The starting design is an antibody Fv set against a thiol-disulfide oxidoreductase from Actinomycetota. All structures and binding outcomes here come from computation rather than experiment.

Target: MATSYLVFDGECGFCRKWVRHMRTWFRKHPTPIAYQSVDLLSFGLTADQCKEAVQFVSERGEISSGSDAAARVLITAGFPYSIAGWVMLAPGVSHIAQYAYKWVANNRQRFSGDPL

Starting design: VH: DVQLQESGPSLVKPSQTLSLTCSVTGDVDKDAYQSWIRKFPGNRLEYMGYVSKRGYANYNPSLKSRISITRDTSKNQYYLDLNSVTTEDTATYYCANLANGYWGQGTLVTVSA VL: DIVLTQSPATLSVTPGNSVSLSCRASQSVEILLHWYQQKSHESPRLLIKYATQLASGIPSRFRGRGRGTRFRLSINSVETEDFGMYFCQQHTYELTTFGGGTKLEIK

This is the structural model for those sequences.
């Protein structure tokens, strides 16, 4: 692949808001794509994976999910954000971050989101 | 194999509602957006909008006041309603799954008195 | 809305020669640009996805390139079956648009 991708749930207002913030906050970021608009097999993904968590697909096709995907977005943004991204991937920290991510994902209806 | 087929009237009078059905058969990705596109005389394509699995629709702003795209999941059918048509709405209408590159055969709808 | 401007509107070519078609976006679509072929009385056929990737079953004489706002579709050694309309399509996560098309015709 010629670039990295962030594959998200296009029917999720919270997810759409977060993607919009990513595009406005960072000069460098992965290319956002709604999973409903692409052939997921071409990205090595399933719809179930995308429903559970956001997916980051690297230029080499390596997949990171959930908080690891968020960490990869920060790494892509570069210094100083990349420091936080590498910390989020550290052993132990990654498990805590994924747990927090799952809580946010399971409760996303409580948060404001962009219109669908 | 996935097949999409448009159906509906080929002639509609001005000011009426144009209504089309897209029937989908085969092993289709039900999570993908289902789209409607039209081709005008003169070979210009216009994207009209999509409907999602859960029924969320998003429309071309130029049509937003007149268009409705809906679905019936039990029948695997998708619907286009375009209100208050004029002769400028004469076109070939396609339903499509753009994520996978599947298109229906298209149906010509003529708007004429 | 993202406007896609295709040029030229019509391109005449003798079979066996090579051609290049242009698509320009009014704002960056990164690599989210696709190319379609549509022959008379047929539905559009996907040729190139994500600016550069050849769609399944498409001959290797078709090649896409570009990123951001400027894109090209090249056809090496045009064959008689290649004549028809060519459209670019952008697909950001908001709403899809199509270019105005380029007609490829026999010289």
């Amino acid at each position: 692949m010629a670039t990295s991708y962030l594959v998200f749930d296009g029917e999720c207002g919270f997810c759409r808001k977060w993607v919009r913030h990513m595009r406005t906050w960072f000069r460098k970021h992965p290319t956002p794509i709604a999973y409903q608009s692409v052939d997921l097999l071409s990205f090595g993904l399933t719809a179930d994976q995308c429903k559970e968590a956001v997916q980051f697909v690297s230029e080499r096709g390596e997949i990171s999910s959930g908080s690891d995907a968020a960490a990869r977005v920060l790494i892509t943004a570069g210094f100083p954000y990349s420091i936080a991204g590498w910390v989020m991937l550290a052993p132990g920290v990654s498990h805590i971050a994924q747990y927090a991510y799952k809580w946010v994902a399971n409760n996303r209806q409580r948060f404001s989101g962009d219109p669908l | 194999d996935v097949q999409l087929q448009e159906s509906g009237p080929s002639l509609v009078k001005p000011s009426q509602t144009l209504s089309l059905t897209c029937s989908v058969t085969g092993d289709v990705d039900k999570d993908a957006y289902q789209s409607w596109i039209r081709k005008f005389p003169g070979n210009r394509l216009e994207y009209m909008g999509y409907v999602s699995k859960r029924g969320y629709a998003n429309y071309n702003p130029s049509l937003k006041s007149r268009i409705s795209i809906t679905r019936d999941t039990s029948k695997n059918q998708y619907y286009l309603d375009l209100n208050s048509v004029t002769t400028e709405d004469t076109a070939t209408y396609y339903c499509a799954n753009l994520a996978n590159g599947y298109w229906g055969q298209g149906t010509l709808v003529t708007v004429s008195a | 809305d993202i406007v896609l401007t295709q040029s030229p509107a019509t391109l005449s070519v003798t079979p066996g020669n090579s051609v290049s078609l242009s698509c320009r976006a009014s704002q960056s679509v990164e690599i989210l640009l696709h190319w379609y072929q549509q022959k008379s009385h047929e539905s559009p056929r996907l040729l190139i996805k994500y600016a550069t990737q050849l769609a399944s079953g498409i001959p290797s004489r078709f090649r896409g390139r570009g990123r951001g706002t400027r894109f090209r579709l090249s056809i090496n050694s045009v064959e008689t079956e290649d004549f028809g309309m060519y459209f670019c399509q952008q697909h950001t996560y908001e709403l899809t648009t199509f270019g105005g098309g380029t007609k490829l015709e026999i010289k």

Binder residues are marked HC (heavy chain) or LC (light chain), and unmarked residues are the target's. Numbering runs sequentially along each chain, not by an antibody scheme.

The heavy chain lies against the Y35–S37 helix and the E11 loop, with salt bridges from HC D31 to K51 and HC R54 to E11. The light chain covers the strands bearing Y5 and I33 and reaches the R16–R23 helix. Each variant is made from the best design so far, called the baseline, and compared with it.

## Variant 1

Q: LC Y93, in CDR-L3, rests against F8, R16, V19, R23 and P32. What does LC Y93->F do?

A: The ranking hardly moves. Phenylalanine keeps most of these contacts, trading R16 for R20, so the hydroxyl seems dispensable.

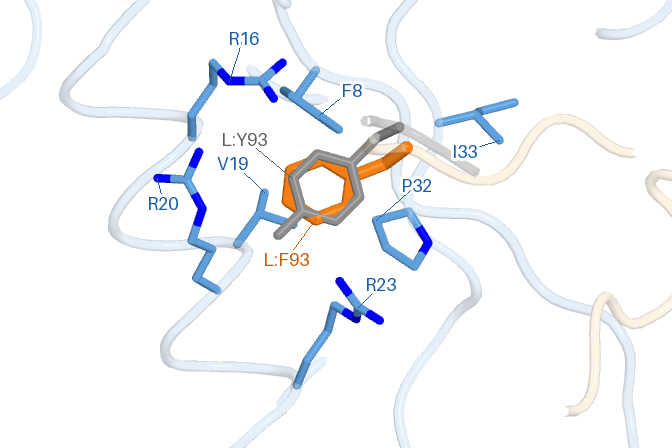
LC Y93->F beside F8, V19 and R23, with the old side chain gray, the new one orange and target residues blue. Here and below, any dashes link polar atoms that lie close in one sampled model; the description keeps to bonds found in a majority of the models.

## Variant 2

Q: HC Y56, in CDR-H2, touches L116 and hydrogen-bonds to its backbone. How does HC Y56->H fare?

A: Predicted binding is about the same. Histidine keeps the contact without the hydrogen bond, suggesting that bond adds little.

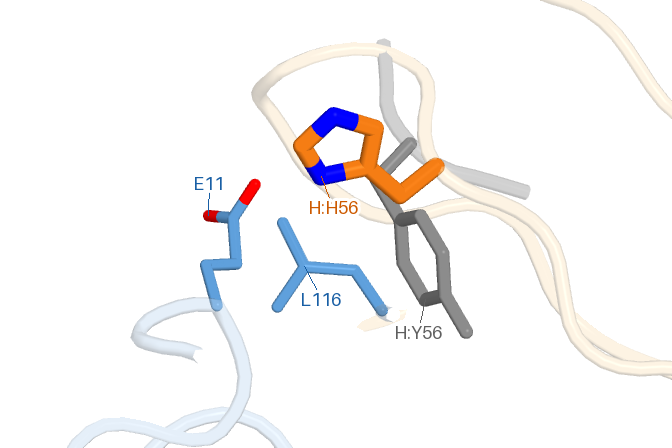
HC Y56->H near E11 and L116.

## Variant 3

Q: HC Y33, in CDR-H1, lies against Q36 and S37, with a backbone hydrogen bond to Q36. What follows from HC Y33->W?

A: The variant ranks higher and becomes the baseline. Tryptophan keeps those interactions, adds G10 and A34, and hydrogen-bonds to E11. Its larger ring probably fills spare room while offering the carboxylate an NH donor. Elsewhere, salt bridges form from HC R54 to D9 and LC E30 to R23.

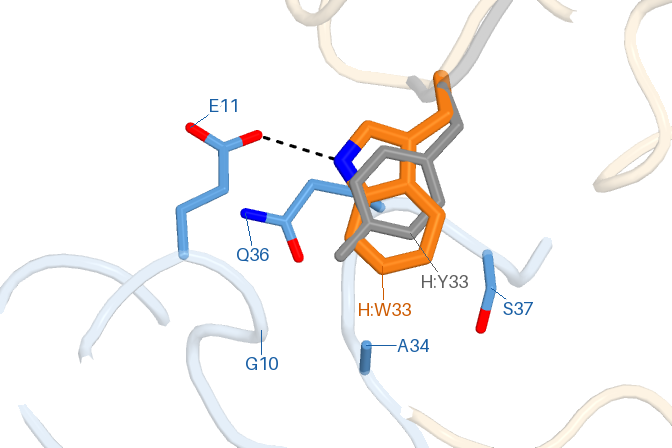
HC Y33->W among G10, E11, A34, Q36 and S37.

## Variant 4

Q: LC Y50, in CDR-L2, now only grazes Y5, I33 and V38. What happens with LC Y50->G?

A: It ranks far lower, and no reliable pose emerges. Such light contacts hardly explain this, though the ring may support neighbouring loops, or glycine may loosen its own.

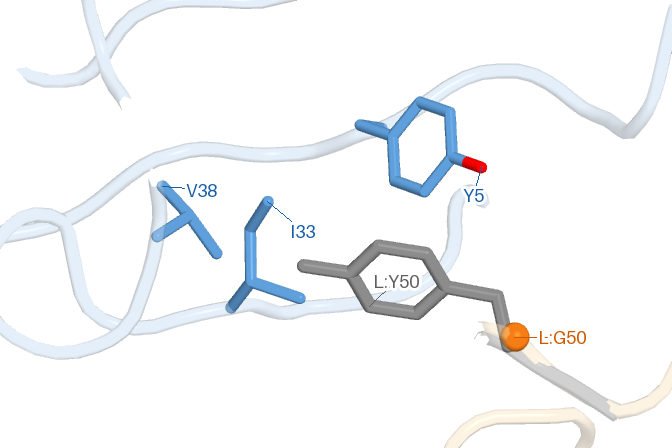
LC Y50->G laid onto the earlier pose, near Y5, I33 and V38.

## Variant 5

Q: LC H91, in CDR-L3, sits against S37. What does LC H91->Q bring?

A: This variant is predicted to bind more tightly and is carried forward. Glutamine hydrogen-bonds to both the side chain and backbone of S37, probably because its flexible amide meets them more easily than a ring can.

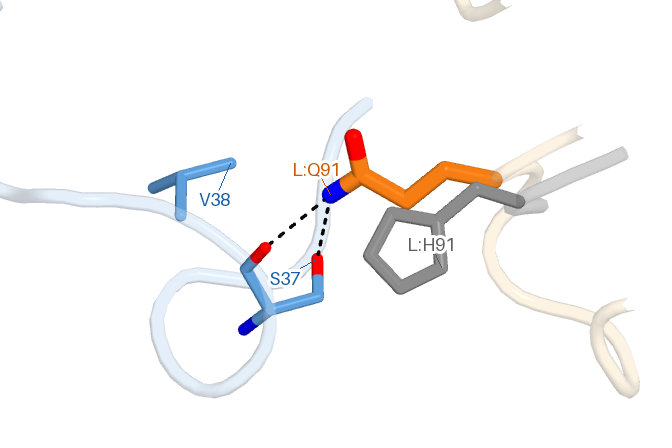
LC H91->Q beside S37 and V38.

## Variant 6

Q: LC E30, in CDR-L1, forms a salt bridge with R23. How does LC E30->L compare?

A: A much weaker binder is expected. Leucine lies against T3 and Y5 in a shifted pose, and HC W33 loses its backbone bond to Q36. The charge pair may help position the binder, although other variants lose it at little cost.

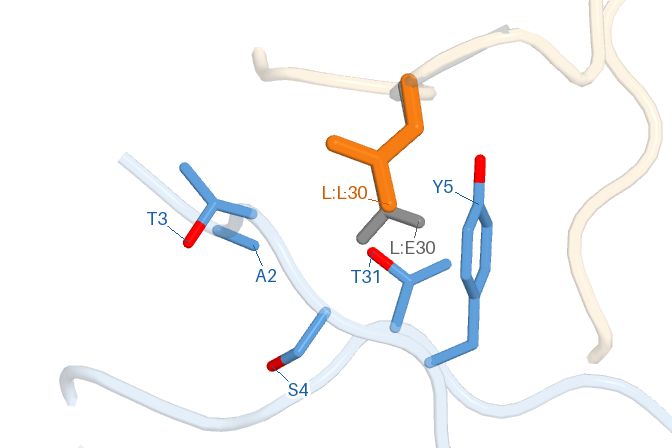
LC E30->L near T3, Y5 and T31, with the old binder laid onto the new pose.

## Variant 7

Q: HC A99, in CDR-H3, contacts S37 and V38, while LC L32, in CDR-L1, contacts T31 and I33. What comes of HC A99->P with LC L32->Y?

A: The pair ranks far lower, with no dependable pose. Proline could distort its loop, or tyrosine could crowd the target strand, but the effects cannot be separated.

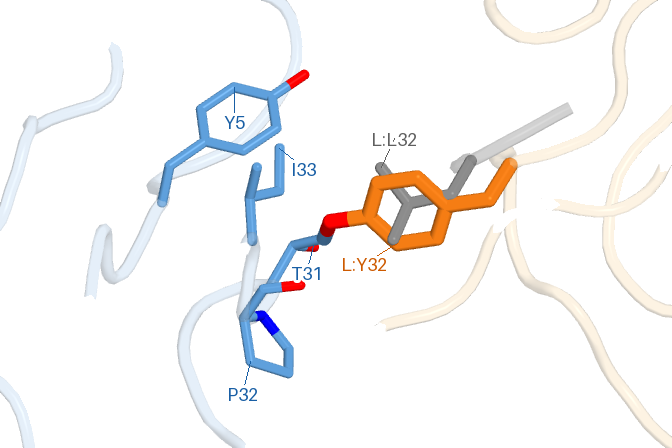
LC L32->Y near Y5, T31, P32 and I33.

## Variant 8

Q: HC S52, in CDR-H2, hydrogen-bonds to E11. What is the effect of HC S52->G?

A: The variant ranks level with the baseline. Glycine scarcely reaches E11, but a new bond from the HC R54 backbone to E11 may compensate.

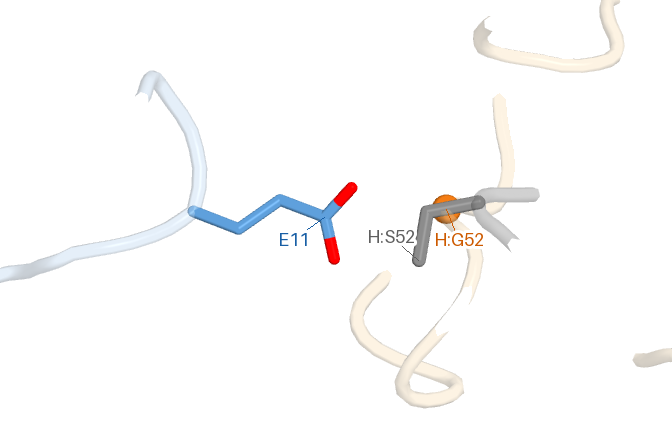
HC S52->G beside E11.

## Variant 9

Q: HC W33 touches G10, E11, A34, Q36 and S37. Where does the reversal HC W33->Y rank?

A: It is predicted to bind more weakly. Tyrosine keeps the backbone bond to Q36 but loses G10 and E11, supporting the idea that tryptophan's reach to this loop matters.

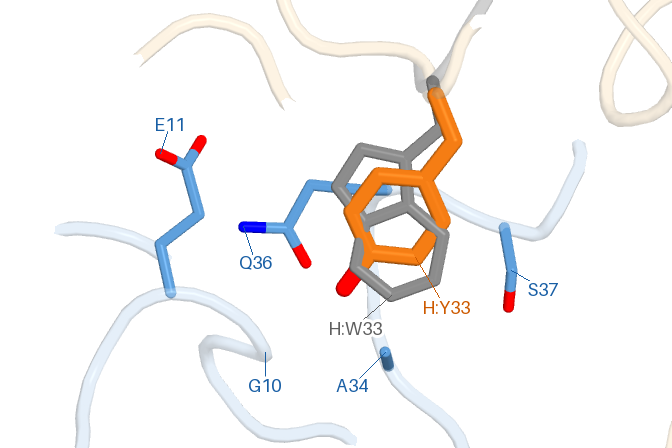
HC W33->Y among G10, E11, A34, Q36 and S37.

## Variant 10

Q: HC D31, in CDR-H1, touches A47 and pairs with K51. What does HC D31->N change?

A: The ranking is essentially unchanged. Asparagine keeps A47 and hydrogen-bonds to K51, so a neutral partner appears sufficient.

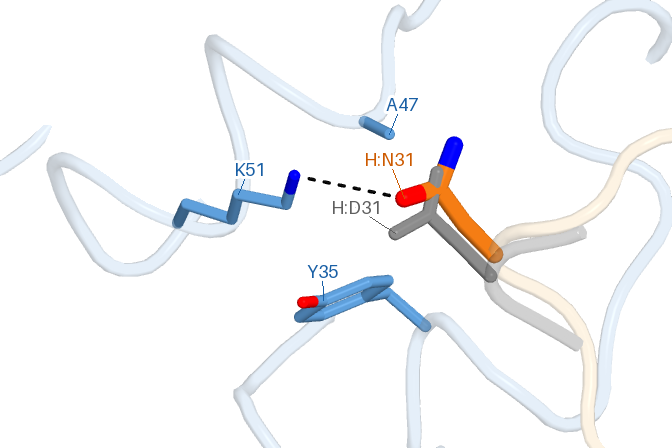
HC D31->N near Y35, A47 and K51.

## Variant 11

Q: HC A32, in CDR-H1, only brushes Q36. How does HC A32->S do?

A: Predicted binding stays similar. Serine is just as peripheral, and its hydroxyl finds no target partner.

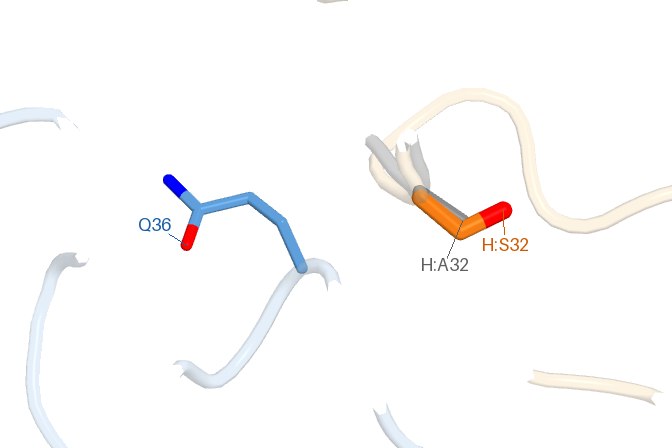
HC A32->S near Q36.

## Variant 12

Q: HC S52 bonds to E11, and LC Y93 contacts F8, R16 and V19. What happens with HC S52->E plus LC Y93->I?

A: Together they rank about the same. In a shifted pose, the glutamate pairs with R16 but sits near the like-charged E11, while isoleucine meets F8, R23 and P32. HC R54 loses both salt bridges, so gains and losses may cancel.

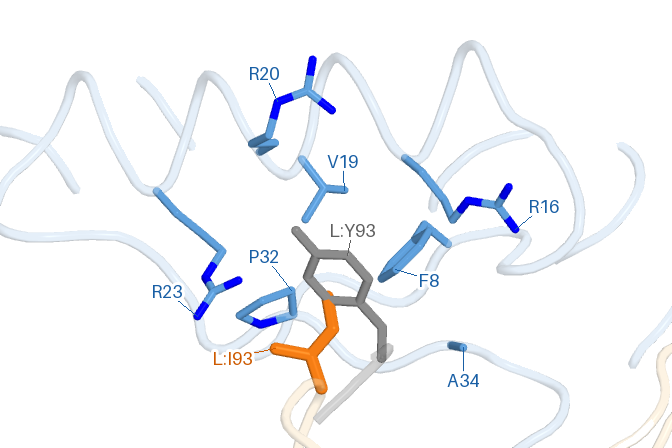
LC Y93->I near F8, R23 and P32.

## Variant 13

Q: HC D31 pairs with K51, and LC I31, in CDR-L1, touches Y5 and T31. What about HC D31->K with LC I31->V?

A: Expected binding is little changed. Lysine hydrogen-bonds to the backbones of Y35 and V38, perhaps offsetting the lost salt bridge. Valine stays against Y5 and trades T31 for T3.

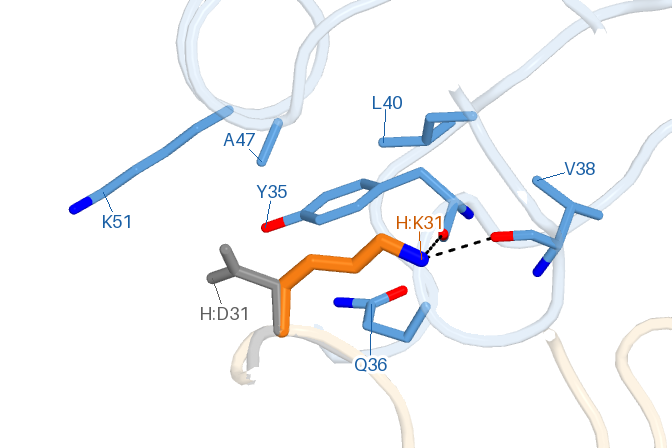
HC D31->K near Y35, V38, L40, A47 and K51.

## Variant 14

Q: LC Q53, in CDR-L2, makes faint contact with Y5. What does LC Q53->R do?

A: It ranks alongside the baseline. Arginine hydrogen-bonds to Y5, but a bond at the rim may be worth little more than the water it displaces.

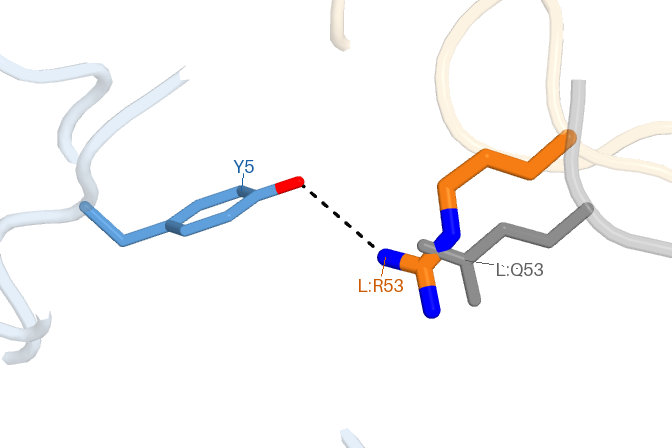
LC Q53->R beside Y5.

## Variant 15

Q: HC N100, in CDR-H3, grazes D39, and LC Y93 lies against F8, R16 and V19. How do HC N100->D and LC Y93->D fare together?

A: This is expected to be a weaker binder. The pose shifts, HC D100 has no lasting target contact, and LC D93 only skims R23. Lost hydrophobic contact is a plausible cause, though an acid near D39 could also contribute.

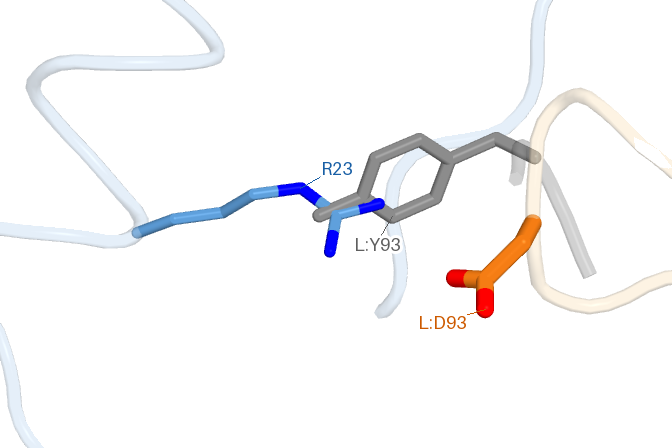
LC Y93->D near R23, with the old binder laid onto the new pose.

## Variant 16

Q: HC Y56 touches E11 and L116, and HC A99 touches S37 and V38. What results from HC Y56->L with HC A99->T?

A: Predicted binding is much weaker. Leucine retains only L116, while threonine keeps alanine's contacts and adds a bond to the Q36 backbone. The salt bridges to D9 and R23 disappear. Crowding at HC 99 is possible, but neither mutation is tested alone.

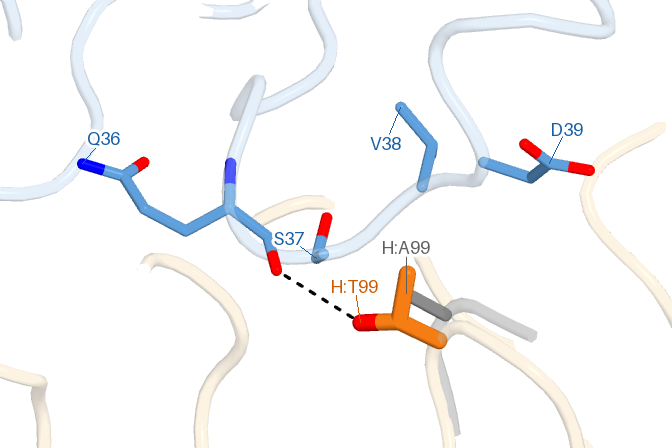
HC A99->T near Q36, S37, V38 and D39.

## Variant 17

Q: HC N100 grazes D39, and LC Y50 lightly touches Y5, V38 and F43. What do HC N100->Q and LC Y50->F produce?

A: The pair ranks higher and becomes the baseline. Glutamine makes no consistent target contact, while phenylalanine settles against V38 and F43. A nonpolar ring plausibly suits that patch, though the gain cannot be assigned to either mutation alone.

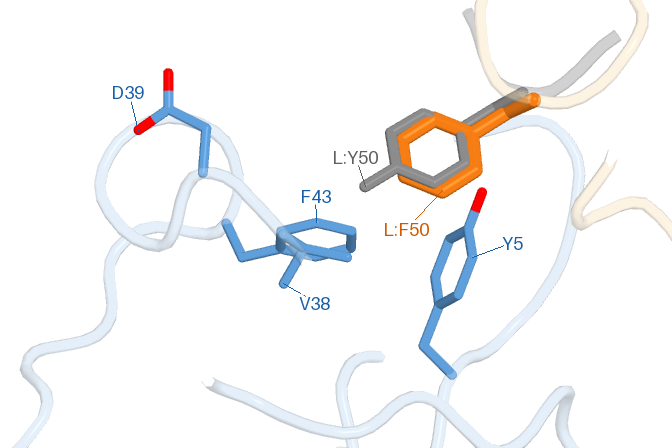
LC Y50->F near Y5, V38, D39 and F43.

## The final design

Variant 17 is the best overall, carrying HC Y33->W, HC N100->Q, LC Y50->F and LC H91->Q. It ranks far higher than the start, and its interface is predicted with confidence.

Final design: VH: DVQLQESGPSLVKPSQTLSLTCSVTGDVDKDAWQSWIRKFPGNRLEYMGYVSKRGYANYNPSLKSRISITRDTSKNQYYLDLNSVTTEDTATYYCANLAQGYWGQGTLVTVSA VL: DIVLTQSPATLSVTPGNSVSLSCRASQSVEILLHWYQQKSHESPRLLIKFATQLASGIPSRFRGRGRGTRFRLSINSVETEDFGMYFCQQQTYELTTFGGGTKLEIK

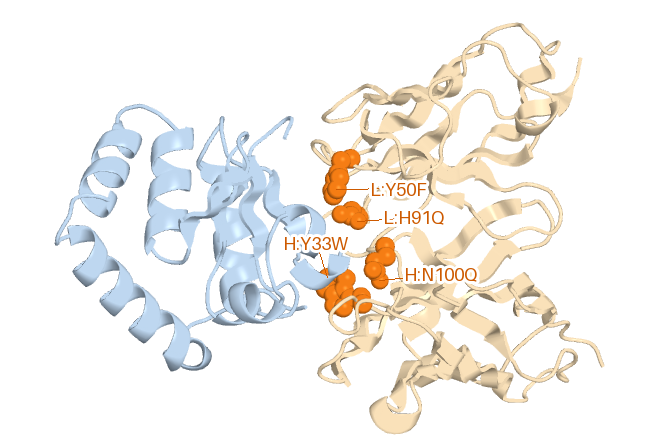
The final complex, with the target pale blue, the binder pale orange and side chains that differ from the start as orange spheres.

## What this target wants

The predictions favor tryptophan at HC 33, spanning the E11 loop and Q36, and glutamine at LC 91, hydrogen-bonding to S37. They also favor an aromatic ring at LC 50 against V38 and F43, with phenylalanine doing best in the company of HC Q100. Glutamate at LC 30 is preferred to leucine, and LC 93 appears to suit a sizeable hydrophobic side chain near F8.

HC 31, HC 32, HC 52 and LC 53 tolerate the mutations tried, as does HC 56 with histidine. An added hydrogen bond does not by itself ensure a higher rank.

The predictions disfavor glycine at LC 50 and the paired aspartates at HC 100 and LC 93. Keeping the small alanine at HC 99 is the cautious choice, since both replacements rank far lower, though each comes with a second mutation.